Side-chain swaps in an antibody Fv modelled against beta-L-arabinobiosidase

The target is beta-L-arabinobiosidase (hypBA2) from Bifidobacterium longum subsp. longum.

Target sequence: TNVDSASKSTTNVAKDADVTGTTYAEKDTNYPAKNAVDGKTVMESFWGTKGSENKTDTLNIKFKDGKQKIDDIRLYFYQSSSSQTISGYAEPANYKLEYQKDDGTWAPIADQVRTPNYAGANYNRIQFTPVETTTIRVTFTPQAGMAVGVKEIEAYNT

Starting Fv, numbered sequentially along each chain: VH: QVQLVQSGAEVKKPGASVKVSCKAFGYTFTGHALHWVRQAPGQGLEWVGWIYPNSGNTNYAQKFQGRVTMTRDTSISTAYMELSRLRSDDTAVYYCARVYWGYDAFDIWGQGTMVTVSS VL: DIQMTQSPSSVSASVGDRVTIACRASESISSYLNWYQQRPGKAPQLLIYAASRLQSGVPSRFSGSGSGTDFTLTINSLQPEDFATYYCQQSWTYPYTFGGGTKLEIK

Predicted structure:
Amino acid sequence: TNVDSASKSTTNVAKDADVTGTTYAEKDTNYPAKNAVDGKTVMESFWGTKGSENKTDTLNIKFKDGKQKIDDIRLYFYQSSSSQTISGYAEPANYKLEYQKDDGTWAPIADQVRTPNYAGANYNRIQFTPVETTTIRVTFTPQAGMAVGVKEIEAYNT
Amino acid sequence: QVQLVQSGAEVKKPGASVKVSCKAFGYTFTGHALHWVRQAPGQGLEWVGWIYPNSGNTNYAQKFQGRVTMTRDTSISTAYMELSRLRSDDTAVYYCARVYWGYDAFDIWGQGTMVTVSS
Amino acid sequence: DIQMTQSPSSVSASVGDRVTIACRASESISSYLNWYQQRPGKAPQLLIYAASRLQSGVPSRFSGSGSGTDFTLTINSLQPEDFATYYCQQSWTYPYTFGGGTKLEIK
């Protein structure tokens, strides 16, 4: 077993995670799902949903080191501005967080405290009752006429 | 302690507008989205849209787009839903409801405001 | 839009009975399914959220189960105060939609 994953730490267990299963895999090479787990929160490296025909899209995060205990997720959104060359992105209208149970089914993450409460333009911190899981996923509903860009998702045991 | 209190019943003619208020008590008004849901007499529930009081951002069901406006006054912890160009099939009880983040369940409901549209 | 189909539309049962109400979504909604009770002349009240989690203050005779497209509300040992209409609601994607309701009548 991975004893270190059960301890309090400052380690982002989502870094370099397997993003297979993400519902909109960027067909072009510009904004692939792996950009959401590459550790770059201050750069314009993001998973982008521009061009998706889905009503929602789901980012799937399978932890590199297997089962982890987590209680803290951080989401960083890309937001287009009038001065940027990358247009059509805004924070989602909402997002839903789930973890995978041992039997392979999904459950909503319980008892969330979100800062800010609705999706913020960049940084979002979600604290919750700890779960032990190999995989989390986040399902995003875009704002009307916009796409969702995820610069990074991080997961911690704090 | 936590509650949502709505304005009183309204009777309107077709073509008019109605503005329903929803005042929050016992929680941080700007910390939760408020949704509006209506129920025609003897019928089920229909989602109208939401407002997030902190930002003023809204999201409306396409059926109501162009006829509904949701606003708020954070100084008095009150949200408003205005529906214009009323017609007889807008007759319903209109509820405001608080959403609990992450599950989007409606955990606190106002008492409802009956809006009757008749000639 | 995700259509929510409830069955039965009404049920007549006796105090002490077990009642099961079904709700089916037209596409997967994961576990984002909520149940409400509405007594005549009153606003709906949340019973169950996230398919199976019991809202604070709701009696333990109420339970919910299911995921994906098929969900169930169960009331064990029916009480007189359970006479009401029950609605399911998906909270997966906008517009949030409700089932048509199940009216529970006490024999």

All structures described here, and all gains, losses and ties in binding, are computed estimates rather than measurements.

1. Heavy-chain Tyr52Trp enlarges a CDR-H2 ring that rests against target Tyr118. The swap probably makes no difference to predicted binding, and the starting Fv remains the reference. Trp52 still meets target Tyr118, now joined by heavy-chain Asn54, and heavy-chain Asn57 hydrogen-bonds to target Gln143. However, heavy-chain Trp101 leaves target Asn117 and Tyr118 for Gln112, and heavy-chain Gly31 loses its bond to Asn117, so gains and losses may cancel.

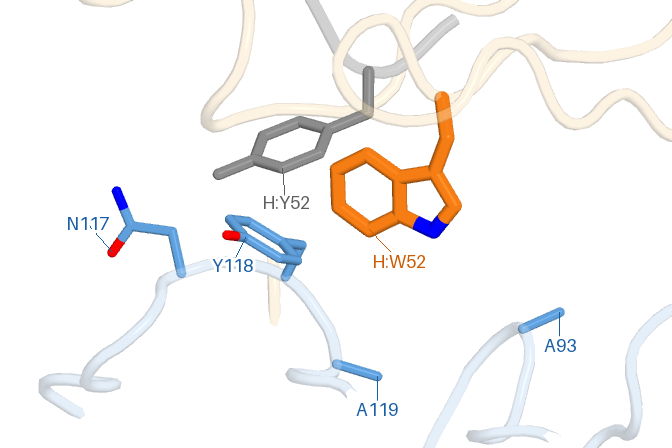
Heavy-chain Tyr52Trp (old side chain gray, new orange) beside target Ala93, Asn117, Tyr118 and Ala119 (blue). Here and below, any dashes link polar atoms that lie close in one sampled model; some don't hold up in repeat predictions, and the text doesn't count them.

2. Light-chain Ser30Asn/Trp92Lys replaces a CDR-L1 serine that hydrogen-bonds to target Glu98 and a CDR-L3 tryptophan that lies against target Lys96 and Thr139. Applied to the reference, the pair yields a far looser predicted binder and is dropped. The complex cannot be modelled with confidence, so no new contacts can be assigned. Trading a broad ring for a positive charge beside target Lys96 is a plausible cause, although the swaps are not separated.

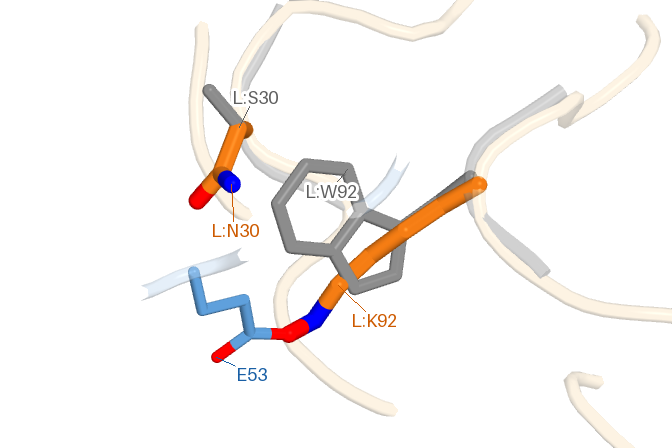
Light-chain Ser30Asn/Trp92Lys with target Glu53, the old binder superimposed on the new pose.

3. Heavy-chain Tyr52Asn removes the ring beside target Tyr118, while light-chain Ser28Glu alters a CDR-L1 residue with no stable contact. Given these swaps, the Fv is expected to bind better, and it becomes the reference. Asn52 only grazes target Tyr118, and Glu28 stays unengaged. Heavy-chain Asn54 and Asn57 reach target Tyr118 and Gln143, respectively, while heavy-chain Asp104 loses its salt bridge to target Lys96. Design 1 gains the same two contacts, so the advantage may be that a small residue 52 admits them without displacing heavy-chain Trp101.

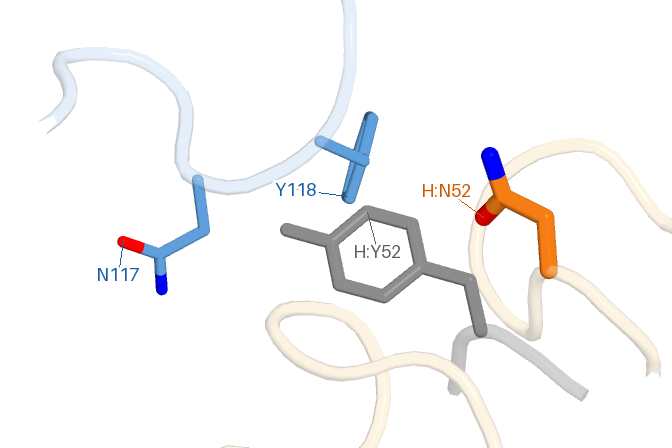
Heavy-chain Tyr52Asn with target Asn117 and Tyr118.

4. Heavy-chain Asn54Phe replaces a CDR-H2 residue that touches and hydrogen-bonds to target Tyr118, and light-chain Thr93Gln lengthens a CDR-L3 residue that brushes target Lys55 and Thr56. Predicted binding stays put, as does the reference. Phe54 keeps the contact without the hydrogen bond, and Gln93 settles against target Lys55. Losses elsewhere, including the bond from heavy-chain Asn57 to target Gln143, may offset the added packing.

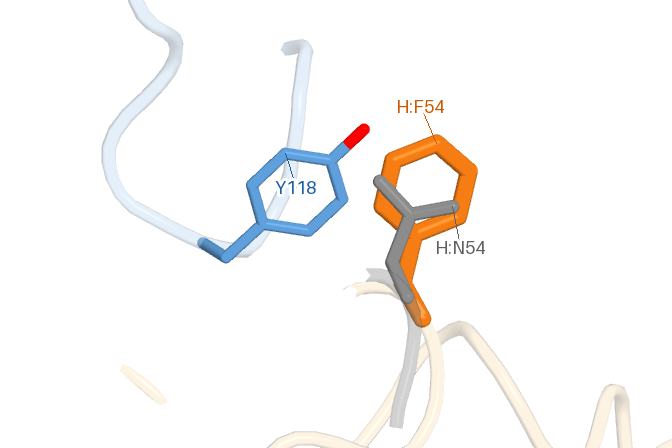
Heavy-chain Asn54Phe with target Tyr118.

5. Heavy-chain Asn59Ile changes a CDR-H2 residue that skims target Ala93, Pro142 and Ala144, and light-chain Glu28Ser reverts a position without steady contacts. On this prediction, binding would be no different, and the reference stands. Ile59 only grazes target Ala93, and Ser28 finds no partner. The tolerated reversion suggests that heavy-chain Tyr52Asn is the more important swap in design 3.

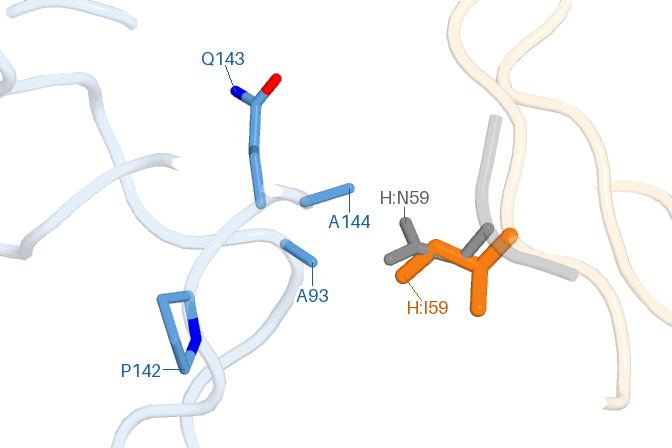
Heavy-chain Asn59Ile with target Ala93, Pro142, Gln143 and Ala144.

6. Heavy-chain Gly31Ser/His32Tyr/Trp101His alters three residues around target Asn117. In CDR-H1, Gly31 bonds to it through the backbone and His32 brushes it, while Trp101 in CDR-H3 covers both it and target Tyr118. The swaps probably leave computed binding unchanged and are not kept. Ser31 and His101 preserve the old contacts, so a smaller ring seems sufficient at 101. The backbones of heavy-chain Thr30, Tyr32 and Ala33 now bond to target Tyr118, perhaps only compensating for heavy-chain Asn54 losing its bond there and heavy-chain Trp50 leaving target Ala93.

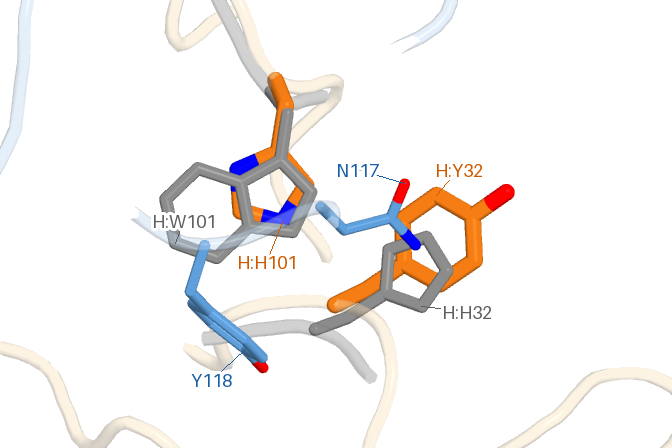
Heavy-chain His32Tyr/Trp101His with target Asn117 and Tyr118.

7. Heavy-chain Gly31Ser/Gly102Ala replaces the glycine bonded to target Asn117 and a CDR-H3 glycine in marginal contact with target Lys96, Gln112 and Arg114. Applied to the reference, the pair yields a slightly tighter predicted binder, which is carried forward. Ser31 loses the hydrogen bond, but Ala102 rests on target Gln112. Heavy-chain Tyr100 and Tyr103 gain bonds to the target backbone at Arg114 and Gln112, respectively, and heavy-chain Asp104 recovers its salt bridge. Alanine, being less flexible than glycine, may steady CDR-H3, although it is not tested alone.

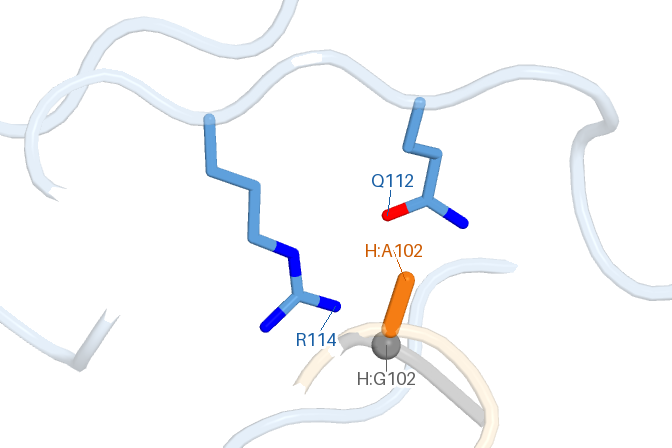
Heavy-chain Gly102Ala with target Gln112 and Arg114.

8. Heavy-chain His32Tyr changes a residue now lacking stable contacts, and light-chain Arg53Trp replaces a CDR-L2 arginine that grazes target Ala110 and Asp111. Given both, the Fv is predicted to bind no differently, and neither is retained. Tyr32 stays unengaged, whereas Trp53 lies against target Pro108 and Ala110. An indole suits that nonpolar patch, and the contacts do not explain why no gain follows.

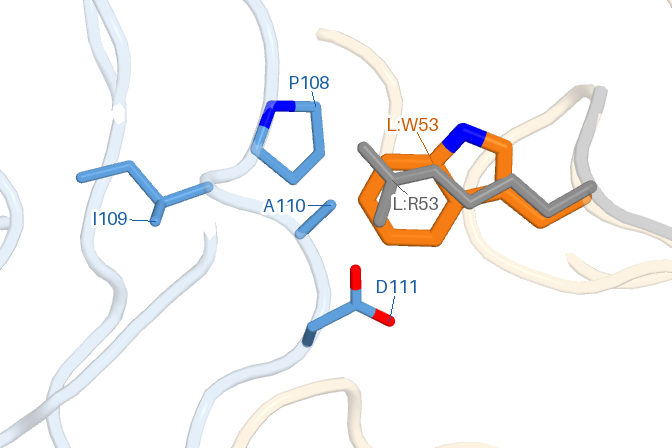
Light-chain Arg53Trp with target Pro108, Ile109, Ala110 and Asp111.

9. Heavy-chain Ala33Phe/Val99Ile/Trp101His enlarges two residues without steady contacts, in CDR-H1 and CDR-H3, and shrinks the ring on target Asn117 and Tyr118. Modelled binding holds level, leaving the reference in place. Phe33 reaches target Tyr118, Ile99 has no partner, and His101 keeps both contacts. Heavy-chain Tyr100 loses its bonds to the target backbone at Gln112 and Arg114, which may cancel the new aromatic packing.

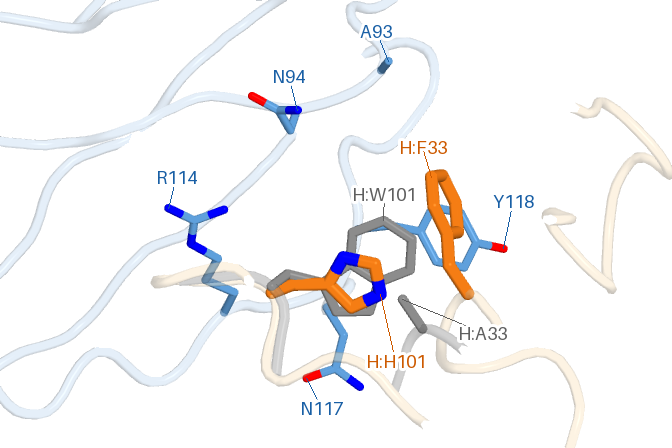
Heavy-chain Ala33Phe/Trp101His with target Ala93, Asn94, Arg114, Asn117 and Tyr118.

10. Heavy-chain Ser31Gly/Asn54Arg is combined with light-chain Glu28Ser. Beforehand, Ser31 grazes target Asn117, Asn54 touches and bonds to target Tyr118, and Glu28 is unengaged. On this prediction, the swaps would make binding weaker, and they are discarded. Gly31 regains its bond to target Asn117, Arg54 preserves both interactions, and Ser28 remains free. Yet the two CDR-H3 hydrogen bonds and the salt bridge gained in design 7 disappear, even with heavy-chain Ala102 present. Their loss may explain the decline, but cannot be traced to one swap.

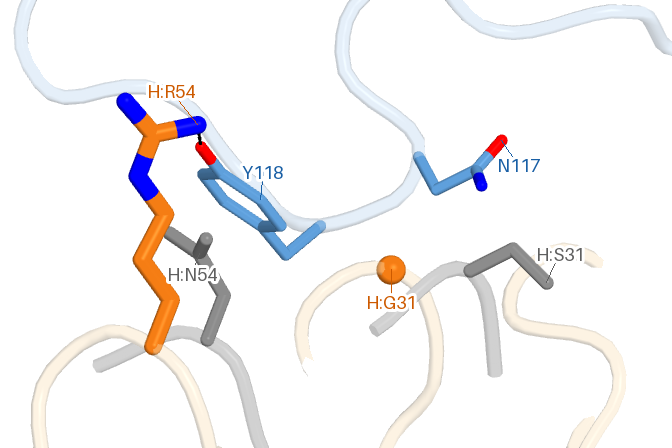
Heavy-chain Ser31Gly/Asn54Arg with target Asn117 and Tyr118.

11. Heavy-chain Asn52His/Ser55Arg/Val99Ile accompanies light-chain Arg53Trp. Of the old residues, Asn52 brushes target Tyr118, Arg53 brushes target Ala110 and Asp111, and the others lack stable contacts. The set probably has no effect on predicted binding and is not adopted. His52 and Arg55, both in CDR-H2, meet target Tyr118 and bond to the neighbouring target backbone. Arg55 also forms a salt bridge with target Glu91, and Trp53 covers target Pro108 and Ala110. Heavy-chain Tyr100 again loses both hydrogen bonds, possibly offsetting these additions.

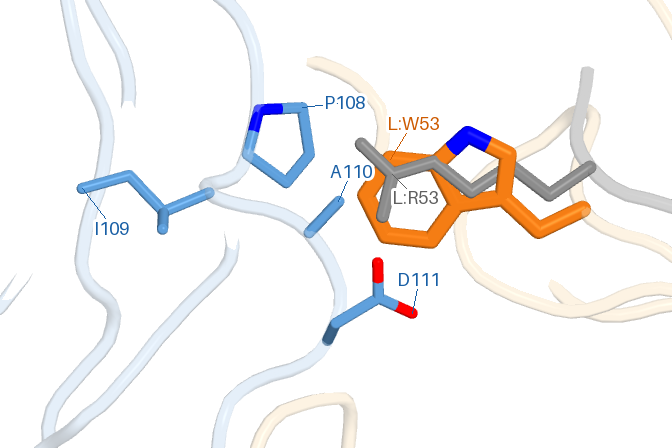
Light-chain Arg53Trp beside target Pro108 through Asp111.

12. Heavy-chain Ser31Gly/Ala33Phe/Trp101His replaces the serine grazing target Asn117, an unengaged alanine, and the tryptophan on target Asn117 and Tyr118. Applied to the reference, the swaps yield a binder predicted to be equivalent, and are set aside. Gly31 bonds to target Asn117, while Phe33 and His101 behave as in design 9. The same trade seems to recur, with packing on target Tyr118 gained and the bonds of heavy-chain Tyr100 lost.

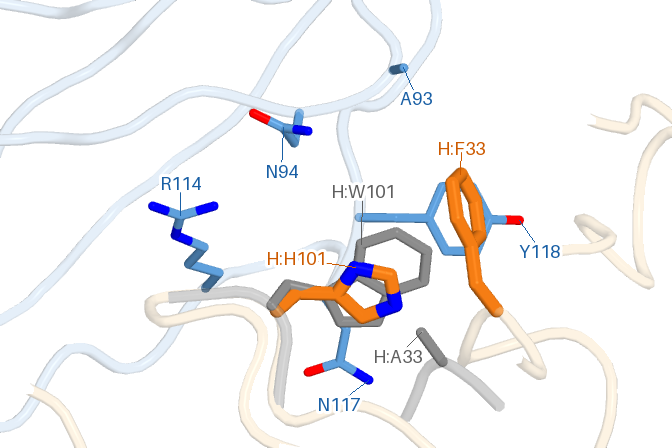
Heavy-chain Ala33Phe/Trp101His among target Ala93, Asn94, Arg114, Asn117 and Tyr118.

13. Heavy-chain Ala33Phe/Val99Ile/Tyr100Trp/Trp101His is joined by light-chain Arg53Trp. In the reference, Tyr100 bonds to the target backbone at Gln112 and Arg114 and touches Asn117, while Trp101 covers target Asn117 and Tyr118. Arg53 skims target Ala110 and Asp111, and the other two are unengaged. Given all five swaps, the Fv is expected to bind better, and it becomes the reference. Phe33 and Trp53 take up their earlier contacts, and His101 keeps its packing while adding a backbone hydrogen bond to target Arg114. Heavy-chain Ala102 also meets Arg114, and light-chain Tyr96 bonds to target Asn94. Neither Ile99 nor Trp100 steadily touches the target. Tyr100Trp, the only previously untried swap, may reshape CDR-H3, but the gain can be credited only to the combination.

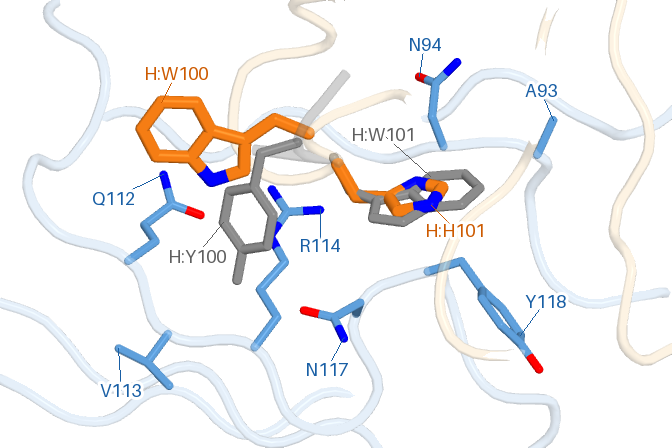
Heavy-chain Tyr100Trp/Trp101His with target Asn94, Gln112, Arg114, Asn117, Tyr118 and their neighbours.

14. Light-chain Trp53Val/Trp92Asn removes two indoles: Trp53 lies on target Pro108 and Ala110, and Trp92 lies on target Lys96 and Thr139, with a backbone bond to Lys96. On this prediction, binding would be weaker, so the reference is retained. Val53 makes no stable contact, and Asn92 only grazes target Lys96. Lost packing is the likely cause. Design 2 also implicates light-chain Trp92, but neither design isolates it.

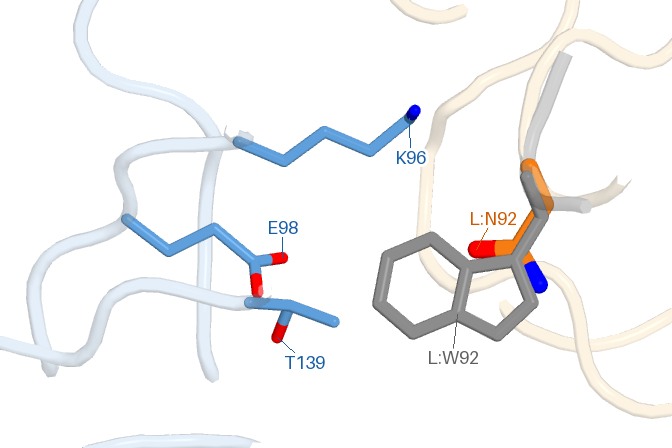
Light-chain Trp92Asn with target Lys96, Glu98 and Thr139.

Design 13 is the best overall and is predicted to bind far better than the starting Fv, with a confidently modelled interface. It carries heavy-chain Gly31Ser/Ala33Phe/Tyr52Asn/Val99Ile/Tyr100Trp/Trp101His/Gly102Ala and light-chain Ser28Glu/Arg53Trp.

Final Fv: VH: QVQLVQSGAEVKKPGASVKVSCKAFGYTFTSHFLHWVRQAPGQGLEWVGWINPNSGNTNYAQKFQGRVTMTRDTSISTAYMELSRLRSDDTAVYYCARIWHAYDAFDIWGQGTMVTVSS VL: DIQMTQSPSSVSASVGDRVTIACRASEEISSYLNWYQQRPGKAPQLLIYAASWLQSGVPSRFSGSGSGTDFTLTINSLQPEDFATYYCQQSWTYPYTFGGGTKLEIK

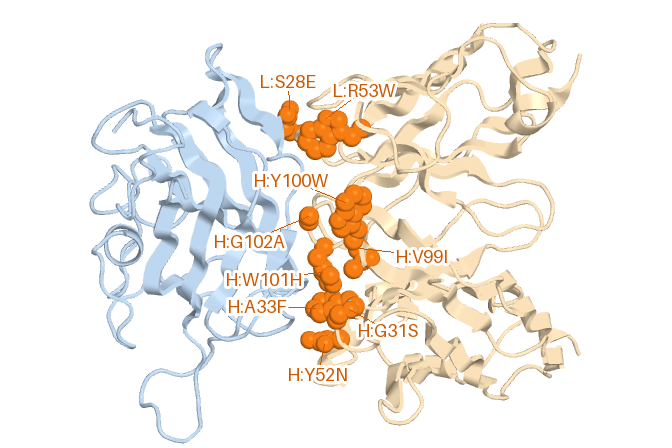
The final complex, with the target pale blue, the binder pale orange and side chains that differ from the start as orange spheres.

The predictions favor aromatic packing edged by polar partners around target Lys96. Light-chain Tyr32 and Trp92 lie against this lysine, heavy-chain Asp104 pairs with its charge, and light-chain Ser30 bonds to nearby target Glu98. Light-chain Tyr94 and Tyr96 bond to target Asn94, and light-chain Asp1 pairs with target Lys55.

Around target Asn117 and Tyr118, the favored heavy chain has small polar asparagines at 52 and 54 and rings at 33 and 101. Its Phe33 and His101, like light-chain Trp53 on target Pro108 and Ala110, accompany a predicted gain only in the combination that includes heavy-chain Trp100. The models also favor a CDR-H3 held close to target Ile109 through Arg114, with alanine at heavy-chain 102 and a tyrosine at 103 bonding to the target backbone.

The predictions argue against combinations that replace light-chain Trp92 with a positive or small polar residue, or that cost CDR-H3 its hydrogen bonds and salt bridge together. Extra contacts at the edge of the site do not by themselves ensure better computed binding.